# Tuning a minibinder against an oxidoreductase family protein

The target is a pyridine nucleotide-disulfide oxidoreductase family protein, or possibly one domain of it. Its binding site spans helices, strands and the loops between them.

Target sequence: MRNDYRNAIRDLIHRNLQQNNIQNLIVWEIKDDESQDPSLLSLKLYGSRNHIDAVLVACGVNGVWEKLPLNKVAFPRLVDLLRLQKEYLQDN

Starting minibinder, 88 residues: SPFYAFSDAELPEILTASIEKQAVEEAGLSRAEAREVAEMLRRIARAPPGAQKRLERQLERRFPQLFRPGSISARLLRQSFDVIASAN

Here is the predicted structure of the unmutated complex.
């Protein structure tokens, strides 16, 4: 479920880039303070620190302890992220 | 992953590809006109800093339908011009 969720995030970003739909993604230039604090980047992108998995997947890092790249990076939009969470993370 | 992080050279081309698509789908340009838009964007990306604004205005005069407020193409064009300007 969690791996399926992370894979779905990756697939969503990939499909939009492959289909030339960059308008469906957020392009964000990661700053120094954000690179060392993925929860801060989640807060800035999405208004919540609860979307760290999207930050890690988009940045290609494995955990919150890894430094995020100081690059312009494509992230999923919140509406798509919430949809994927409902689909893959919904508990009984 | 190379699809998620962009160099300064890659992002203008990615934006250009999306703008070319929206020129047809949103703005109703022909495929030949959309290719002309893409070539004009590549000229802007290669232009020296002093020429960028002039070339942007030429694109707007030639294809004003791409610059309709609130349109996807207008947002992508603004993003593309900002990315090009910040790379100088």
């Amino acid at each position: 479920m969690r791996n399926d969720y992370r894979n779905a995030i990756r697939d969503l970003i990939h499909r939009n880039l492959q289909q030339n739909n960059i308008q469906n993604l957020i392009v964000w230039e990661i700053k120094d303070d954000e690179s060392q604090d993925p929860s801060l980047l989640s807060l800035k992108l999405y208004g919540s620190r609860n979307h760290i998995d999207a930050v890690l997947v988009a940045c290609g890092v494995n955990g919150v302890w890894e430094k995020l790249p100081l690059n312009k990076v494509a992230f999923p939009r919140l509406v798509d992220l919430l949809r994927l969470q409902k689909e893959y993370l919904q508990d009984n | 992953s190379p699809f998620y992080a962009f160099s300064d050279a890659e992002l203008p081309e990615i934006l250009t590809a999306s703008i070319e698509k929206q020129a047809v789908e949103e703005a109703g340009l022909s495929r030949a006109e959309a290719r002309e838009v893409a070539e004009m964007l590549r000229r802007i990306a290669r232009a020296p800093p002093g020429a960028q604004k002039r070339l942007e205005r030429q694109l707007e005069r030639r294809f004003p339908q791409l610059f309709r407020p609130g349109s996807i193409s207008a947002r992508l064009l603004r993003q593309s011009f900002d990315v090009i300007a910040s790379a100088n």

Each step makes substitutions in the template, the best design so far, and is judged against it. All structures and binding effects here are computed estimates, which experiments would have to confirm. Target residues are labelled as such, and all others belong to the binder.

## Step 1: Y4F and L15Y

With Y4F and L15Y, the predicted effect is positive, and both enter the template. Loop residue 4 loses its hydroxyl and its hydrogen bond to the target R10 backbone, but keeps its packing against target R10, I13, L17 and A58 and adds target H14. In helix 1, tyrosine rests against target I22, which leucine only grazed. Better nonpolar packing at either position could explain the gain.

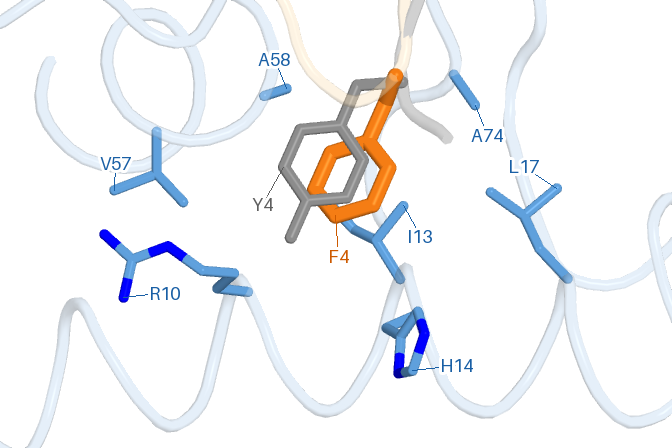
Y4F beside target R10, I13, H14, L17 and A58, with the old side chain gray, the new one orange and target residues blue. Here and below, any dashes link polar atoms that lie close in one sampled model; only those that persist from model to model count as bonds in the text.

## Step 2: F6D and L76N

F6D and L76N have a strongly negative predicted effect, so the template stays. Loop residue F6 lies against target L17 and shares a backbone hydrogen bond with target K72, while L76 in helix 4 meets target Q23. The variant cannot be placed reliably, plausibly because small polar side chains replace two hydrophobic ones.

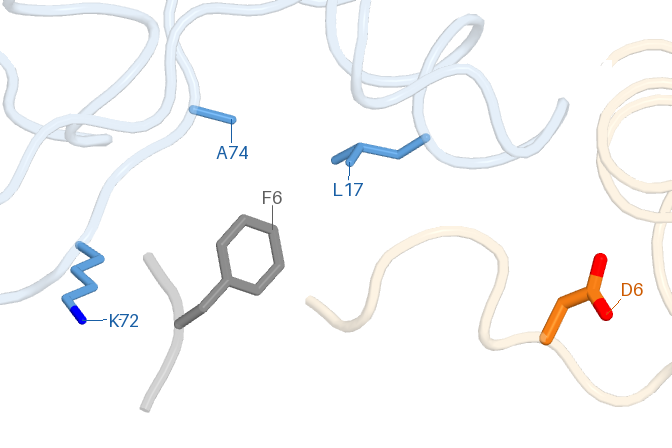
F6D overlaid on the template's pose, near target L17, K72 and A74.

## Step 3: I14F and K21Q

For I14F with K21Q, the prediction is strongly negative, and neither is kept. In the template's helix 1, I14 contacts target I22, and K21 hydrogen-bonds to target N21 and the target Q19 backbone. No dependable binding mode emerges afterward. The ring may crowd the interface, or the shorter, neutral glutamine may miss lysine's partners.

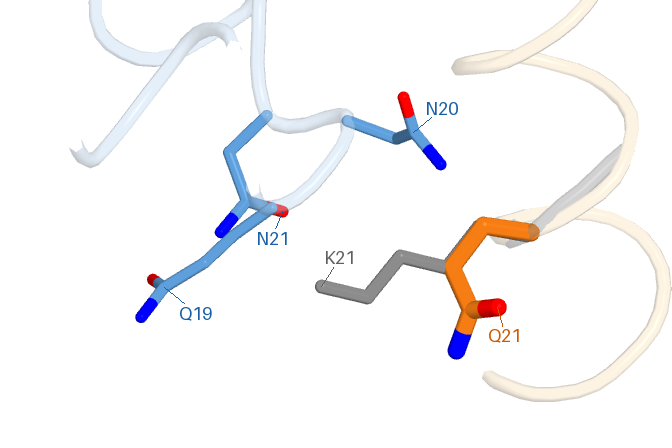
K21Q overlaid on the template's pose, near target Q19, N20 and N21.

## Step 4: R75A and V83A

Making R75A and V83A in helix 4 is predicted to be neutral, leaving the template unchanged. R75A removes a positive charge near target R77, while residue 83 only brushes target K72 before and after. Relieving that apparent repulsion seems to count for little.

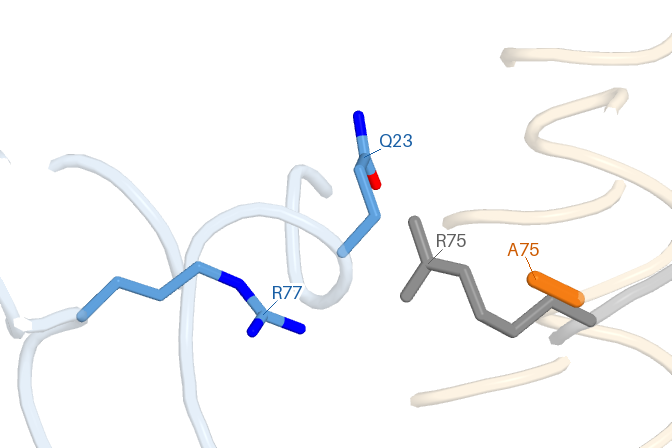
R75A with target Q23 and R77.

## Step 5: A5D and D8Q

The predicted effect of A5D and D8Q is strongly negative, and the pair is dropped. In the template's loop, A5 sits against target N71 and D8 forms a salt bridge with target K72. The variant has no trustworthy pose. Losing that charge pair could be responsible, as could forcing a carboxylate into alanine's place.

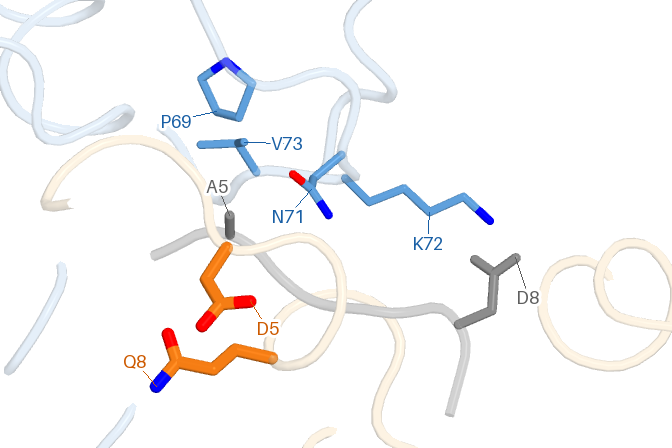
A5D and D8Q overlaid on the template's pose, near target P69, N71, K72 and V73.

## Step 6: A17R and A47S

A17R with A47S leaves predicted binding about the same, so neither is adopted here. In helix 1, arginine contacts target N20 just as alanine does, finding no new partner for its charge. Loop residue 47 makes no consistent target contact in either form.

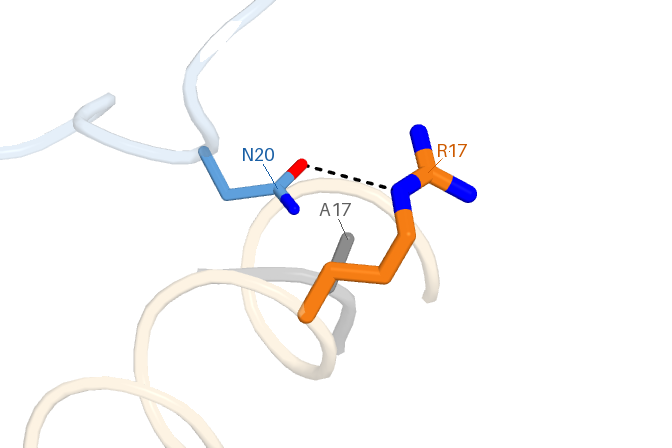
A17R beside target N20.

## Step 7: F3G and A17R

Pairing F3G with A17R gives a positive predicted effect, and this variant becomes the template. In the loop, F3 skims target H14 and G60, whereas G3 lightly touches target V57 through G60. Residue 17 still meets target N20.

The neutral result in step 6 points toward F3G, though it is not tested alone. Glycine's flexibility may let the loop settle closer: in the new template, F4 makes a backbone hydrogen bond with target A58 as well as target A74.

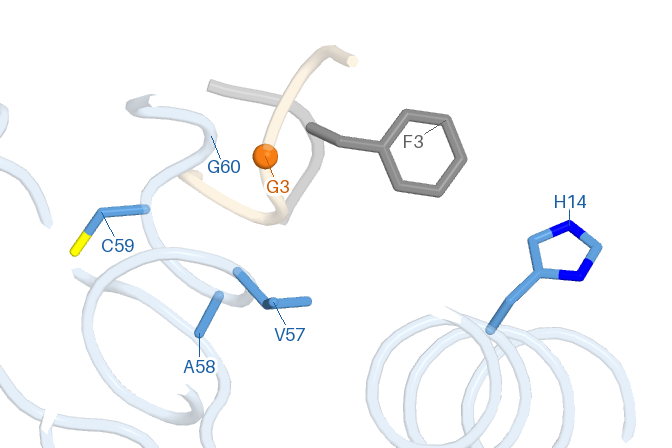
F3G with target H14 and V57 through G60.

## Step 8: F6M and I72E

F6M and I72E are neutral in the prediction and are not retained. Methionine trades contact with target L17 for target V27, V73 and A74, preserving the backbone bond to target K72. In helix 4, residue 72 loosens its contact with target Q23, whose backbone gains a hydrogen bond from binder R75. Another hydrophobic side chain thus seems acceptable at position 6.

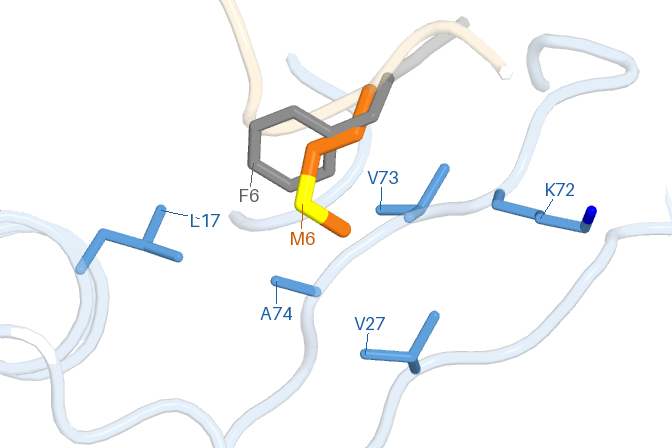
F6M among target L17, V27, K72, V73 and A74.

## Step 9: Y15I and S18K

A strongly negative predicted effect follows Y15I and S18K, so the template stands. Residue 15 still contacts target I22. S18 hydrogen-bonds to the backbone of target N20 and I22; lysine keeps the first bond and swaps the second for one to target N21.

Although helix 4 gains contacts, I14 loses target I22, R17 loses target N20, and K21 loses its bond to target Q19. The long lysine may unseat helix 1, but removing the tyrosine ring could also contribute.

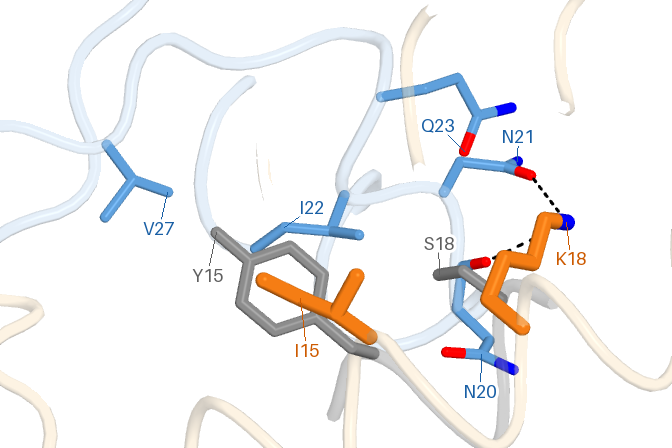
S18K and Y15I with target N20 through Q23 and V27.

## Step 10: A5F and R75P

A5F plus R75P is strongly negative for predicted binding and is set aside. The binder shifts: residue 5 leaves target N71, residue 75 moves from near target R77 to target W28 and K44, and F4 loses target R10 and I13. A bulky ring may not fit at position 5, or proline may distort helix 4.

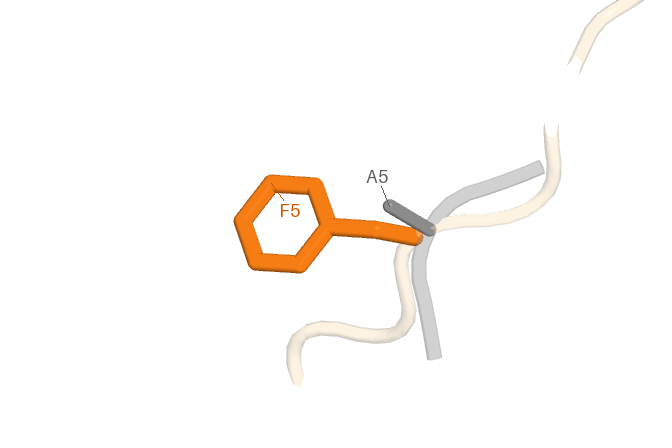
A5F, with the template binder overlaid on the variant's pose.

## Step 11: F4V and K21N

With F4V and K21N, the predicted effect is strongly negative, and both are discarded. The variant has no reliable placement. Valine probably cannot cover the surface that F4 spans, including target I13, L17 and A58, and asparagine may be too short to reproduce lysine's bonds to target Q19 and N21.

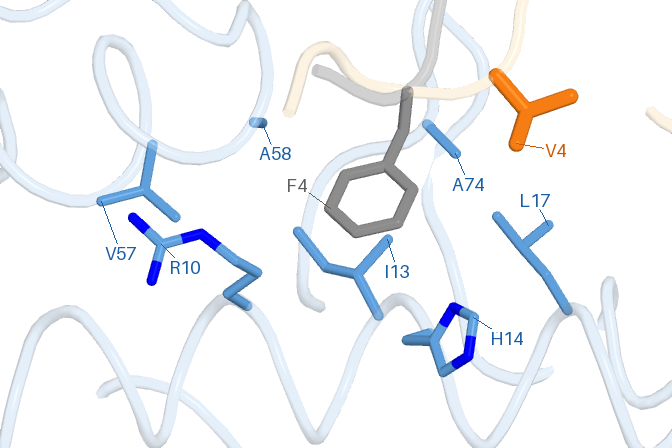
F4V with target R10, I13, H14, L17 and A58.

## Step 12: G3D and R75K

The prediction for G3D and R75K is essentially unchanged, and the template remains. Aspartate gives up glycine's faint contacts with target V57 through G60, and lysine, replacing an arginine near target R77, has no steady partner. Glycine therefore appears dispensable at position 3, so any benefit from F3G may lie in removing the ring.

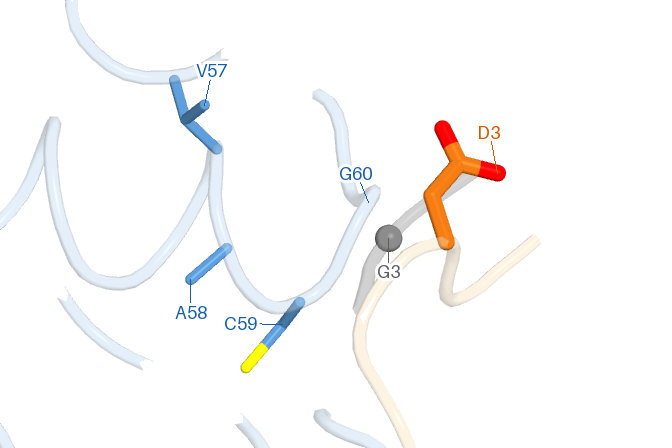
G3D beside target V57 through G60.

## Step 13: S18A and R75K

S18A and R75K have a neutral predicted effect and are not carried forward. Alanine loses serine's hydrogen bonds to target N20 and I22, and K21 stops packing against target N20. Lysine keeps a positive charge near target R77. Small size may matter more at position 18 than hydrogen bonding does.

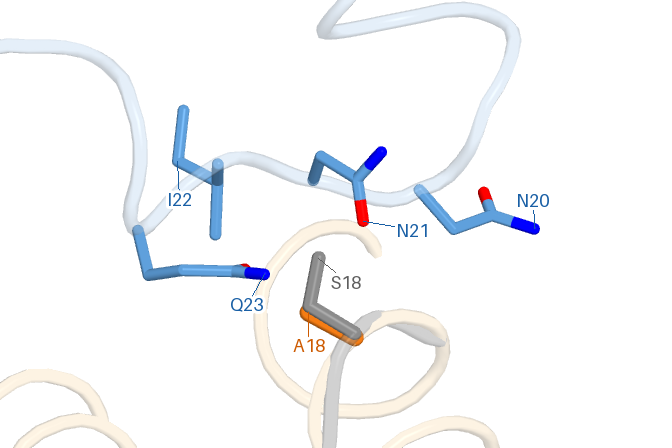
S18A beside target N20 through Q23.

## Step 14: P2L and V83W

Predicted binding holds level with P2L and V83W, so the template is kept. Loop residue 2 remains at the fringe, near target G60. Tryptophan extends valine's contact with target K72 to target V27 and E29, and Y15 also reaches target V27. The contacts do not explain why this extra packing brings no gain.

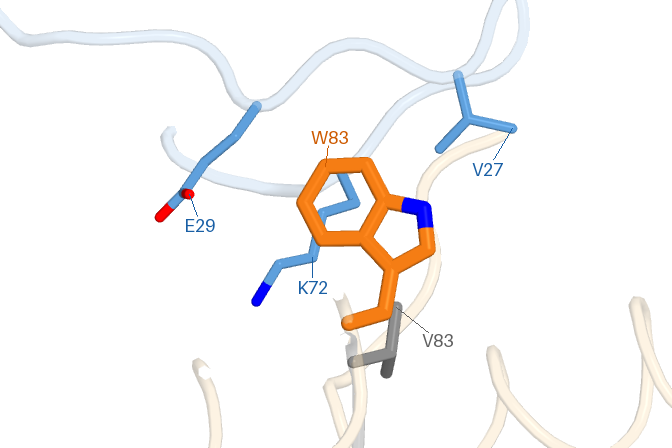
V83W with target V27, E29 and K72.

## Step 15: F4T and S18H

Together, F4T and S18H give a strongly negative prediction and are rejected. No convincing complex results. Threonine puts a small polar group where the ring covered target I13 and L17, while histidine adds bulk where serine fitted against target N20 and I22. Either could disrupt the interface.

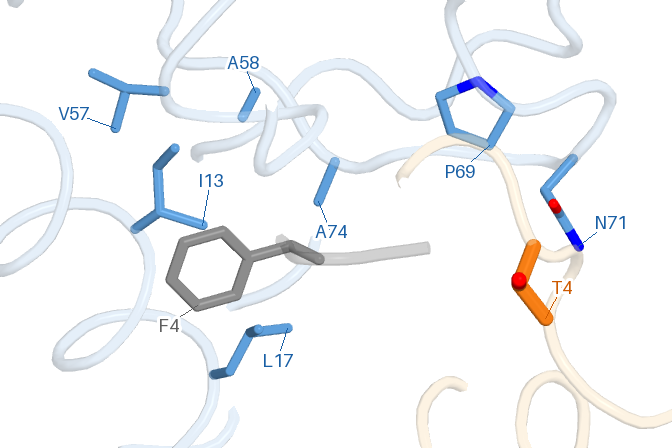
F4T overlaid on the template's pose, near target I13, L17, A58 and A74.

## Step 16: F4Y and R17Q

For F4Y with R17Q, the predicted effect is strongly negative, and the template is unchanged. The variant cannot be positioned with confidence. A hydroxyl may be unwelcome near target I13 and L17, yet the starting design accommodates Y4. Glutamine replacing arginine against target N20, or the intervening substitutions, may also matter, so the cause is unresolved.

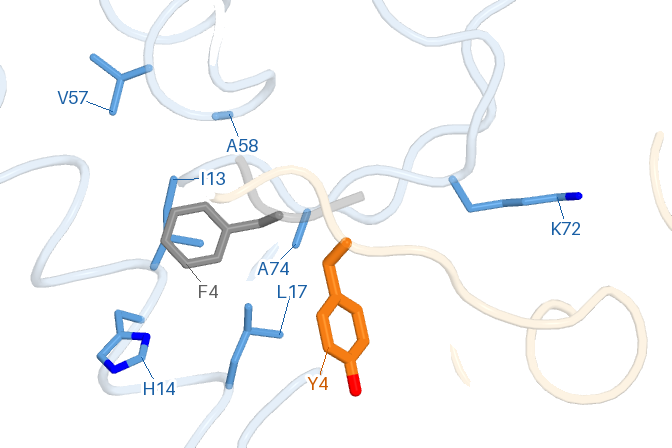
F4Y with target I13, H14, L17, A58 and A74.

## Step 17: S18D and V83A

S18D and V83A produce a negative predicted effect, and neither is kept. Aspartate loses serine's bond to target N20 but adds hydrogen bonds to target Q23. Residue 83 largely withdraws from target K72, and D8 loses its salt bridge there. Since V83A is tolerated in step 4, on an earlier template, the cost of partly burying aspartate's charge is a plausible cause.

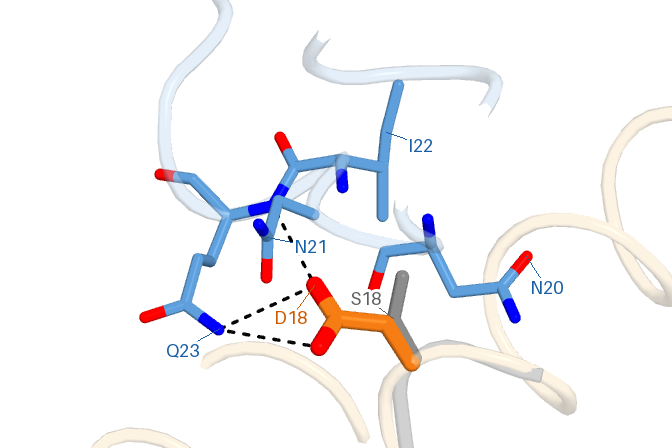
S18D beside target N20 through Q23.

## What the predictions favor

The best design is the step 7 template, carrying F3G, Y4F, L15Y and A17R. Its predicted binding is far better than that of the start.

Final sequence: SPGFAFSDAELPEIYTRSIEKQAVEEAGLSRAEAREVAEMLRRIARAPPGAQKRLERQLERRFPQLFRPGSISARLLRQSFDVIASAN

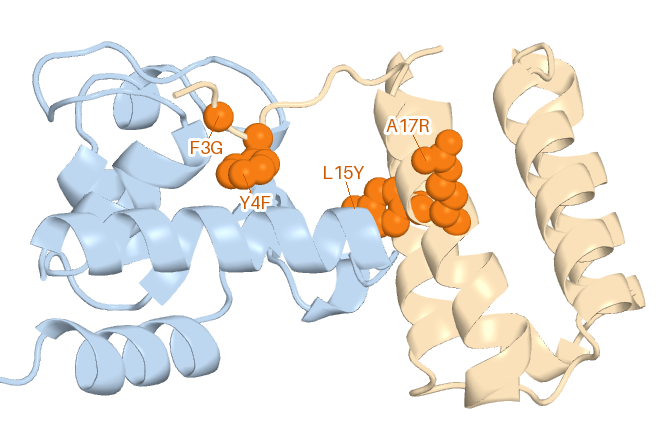
The final complex, with the target pale blue, the binder pale orange and side chains that differ from the start as orange spheres.

The predictions favor an interface built on the binder's N-terminal loop and first helix, though paired substitutions leave individual roles uncertain. In the loop, they favor phenylalanine at position 4 against target I13, L17 and A58, a small residue at 5, a hydrophobic one at 6, and aspartate at 8 facing target K72. Position 3 accepts glycine or aspartate. Along helix 1, they favor I14 and Y15 against target I22, serine or alanine at 18, and lysine at 21 reaching target Q19 and N21.

Variants fare poorly when they shrink residue 4 or 21, put aspartate at 5 or 6, add bulk at 5 or 14, or bring bulk or charge to 18. Helix 4 seems more tolerant, although the variants carrying R75P or L76N argue for caution. Extra contacts alone do not ensure better predicted binding.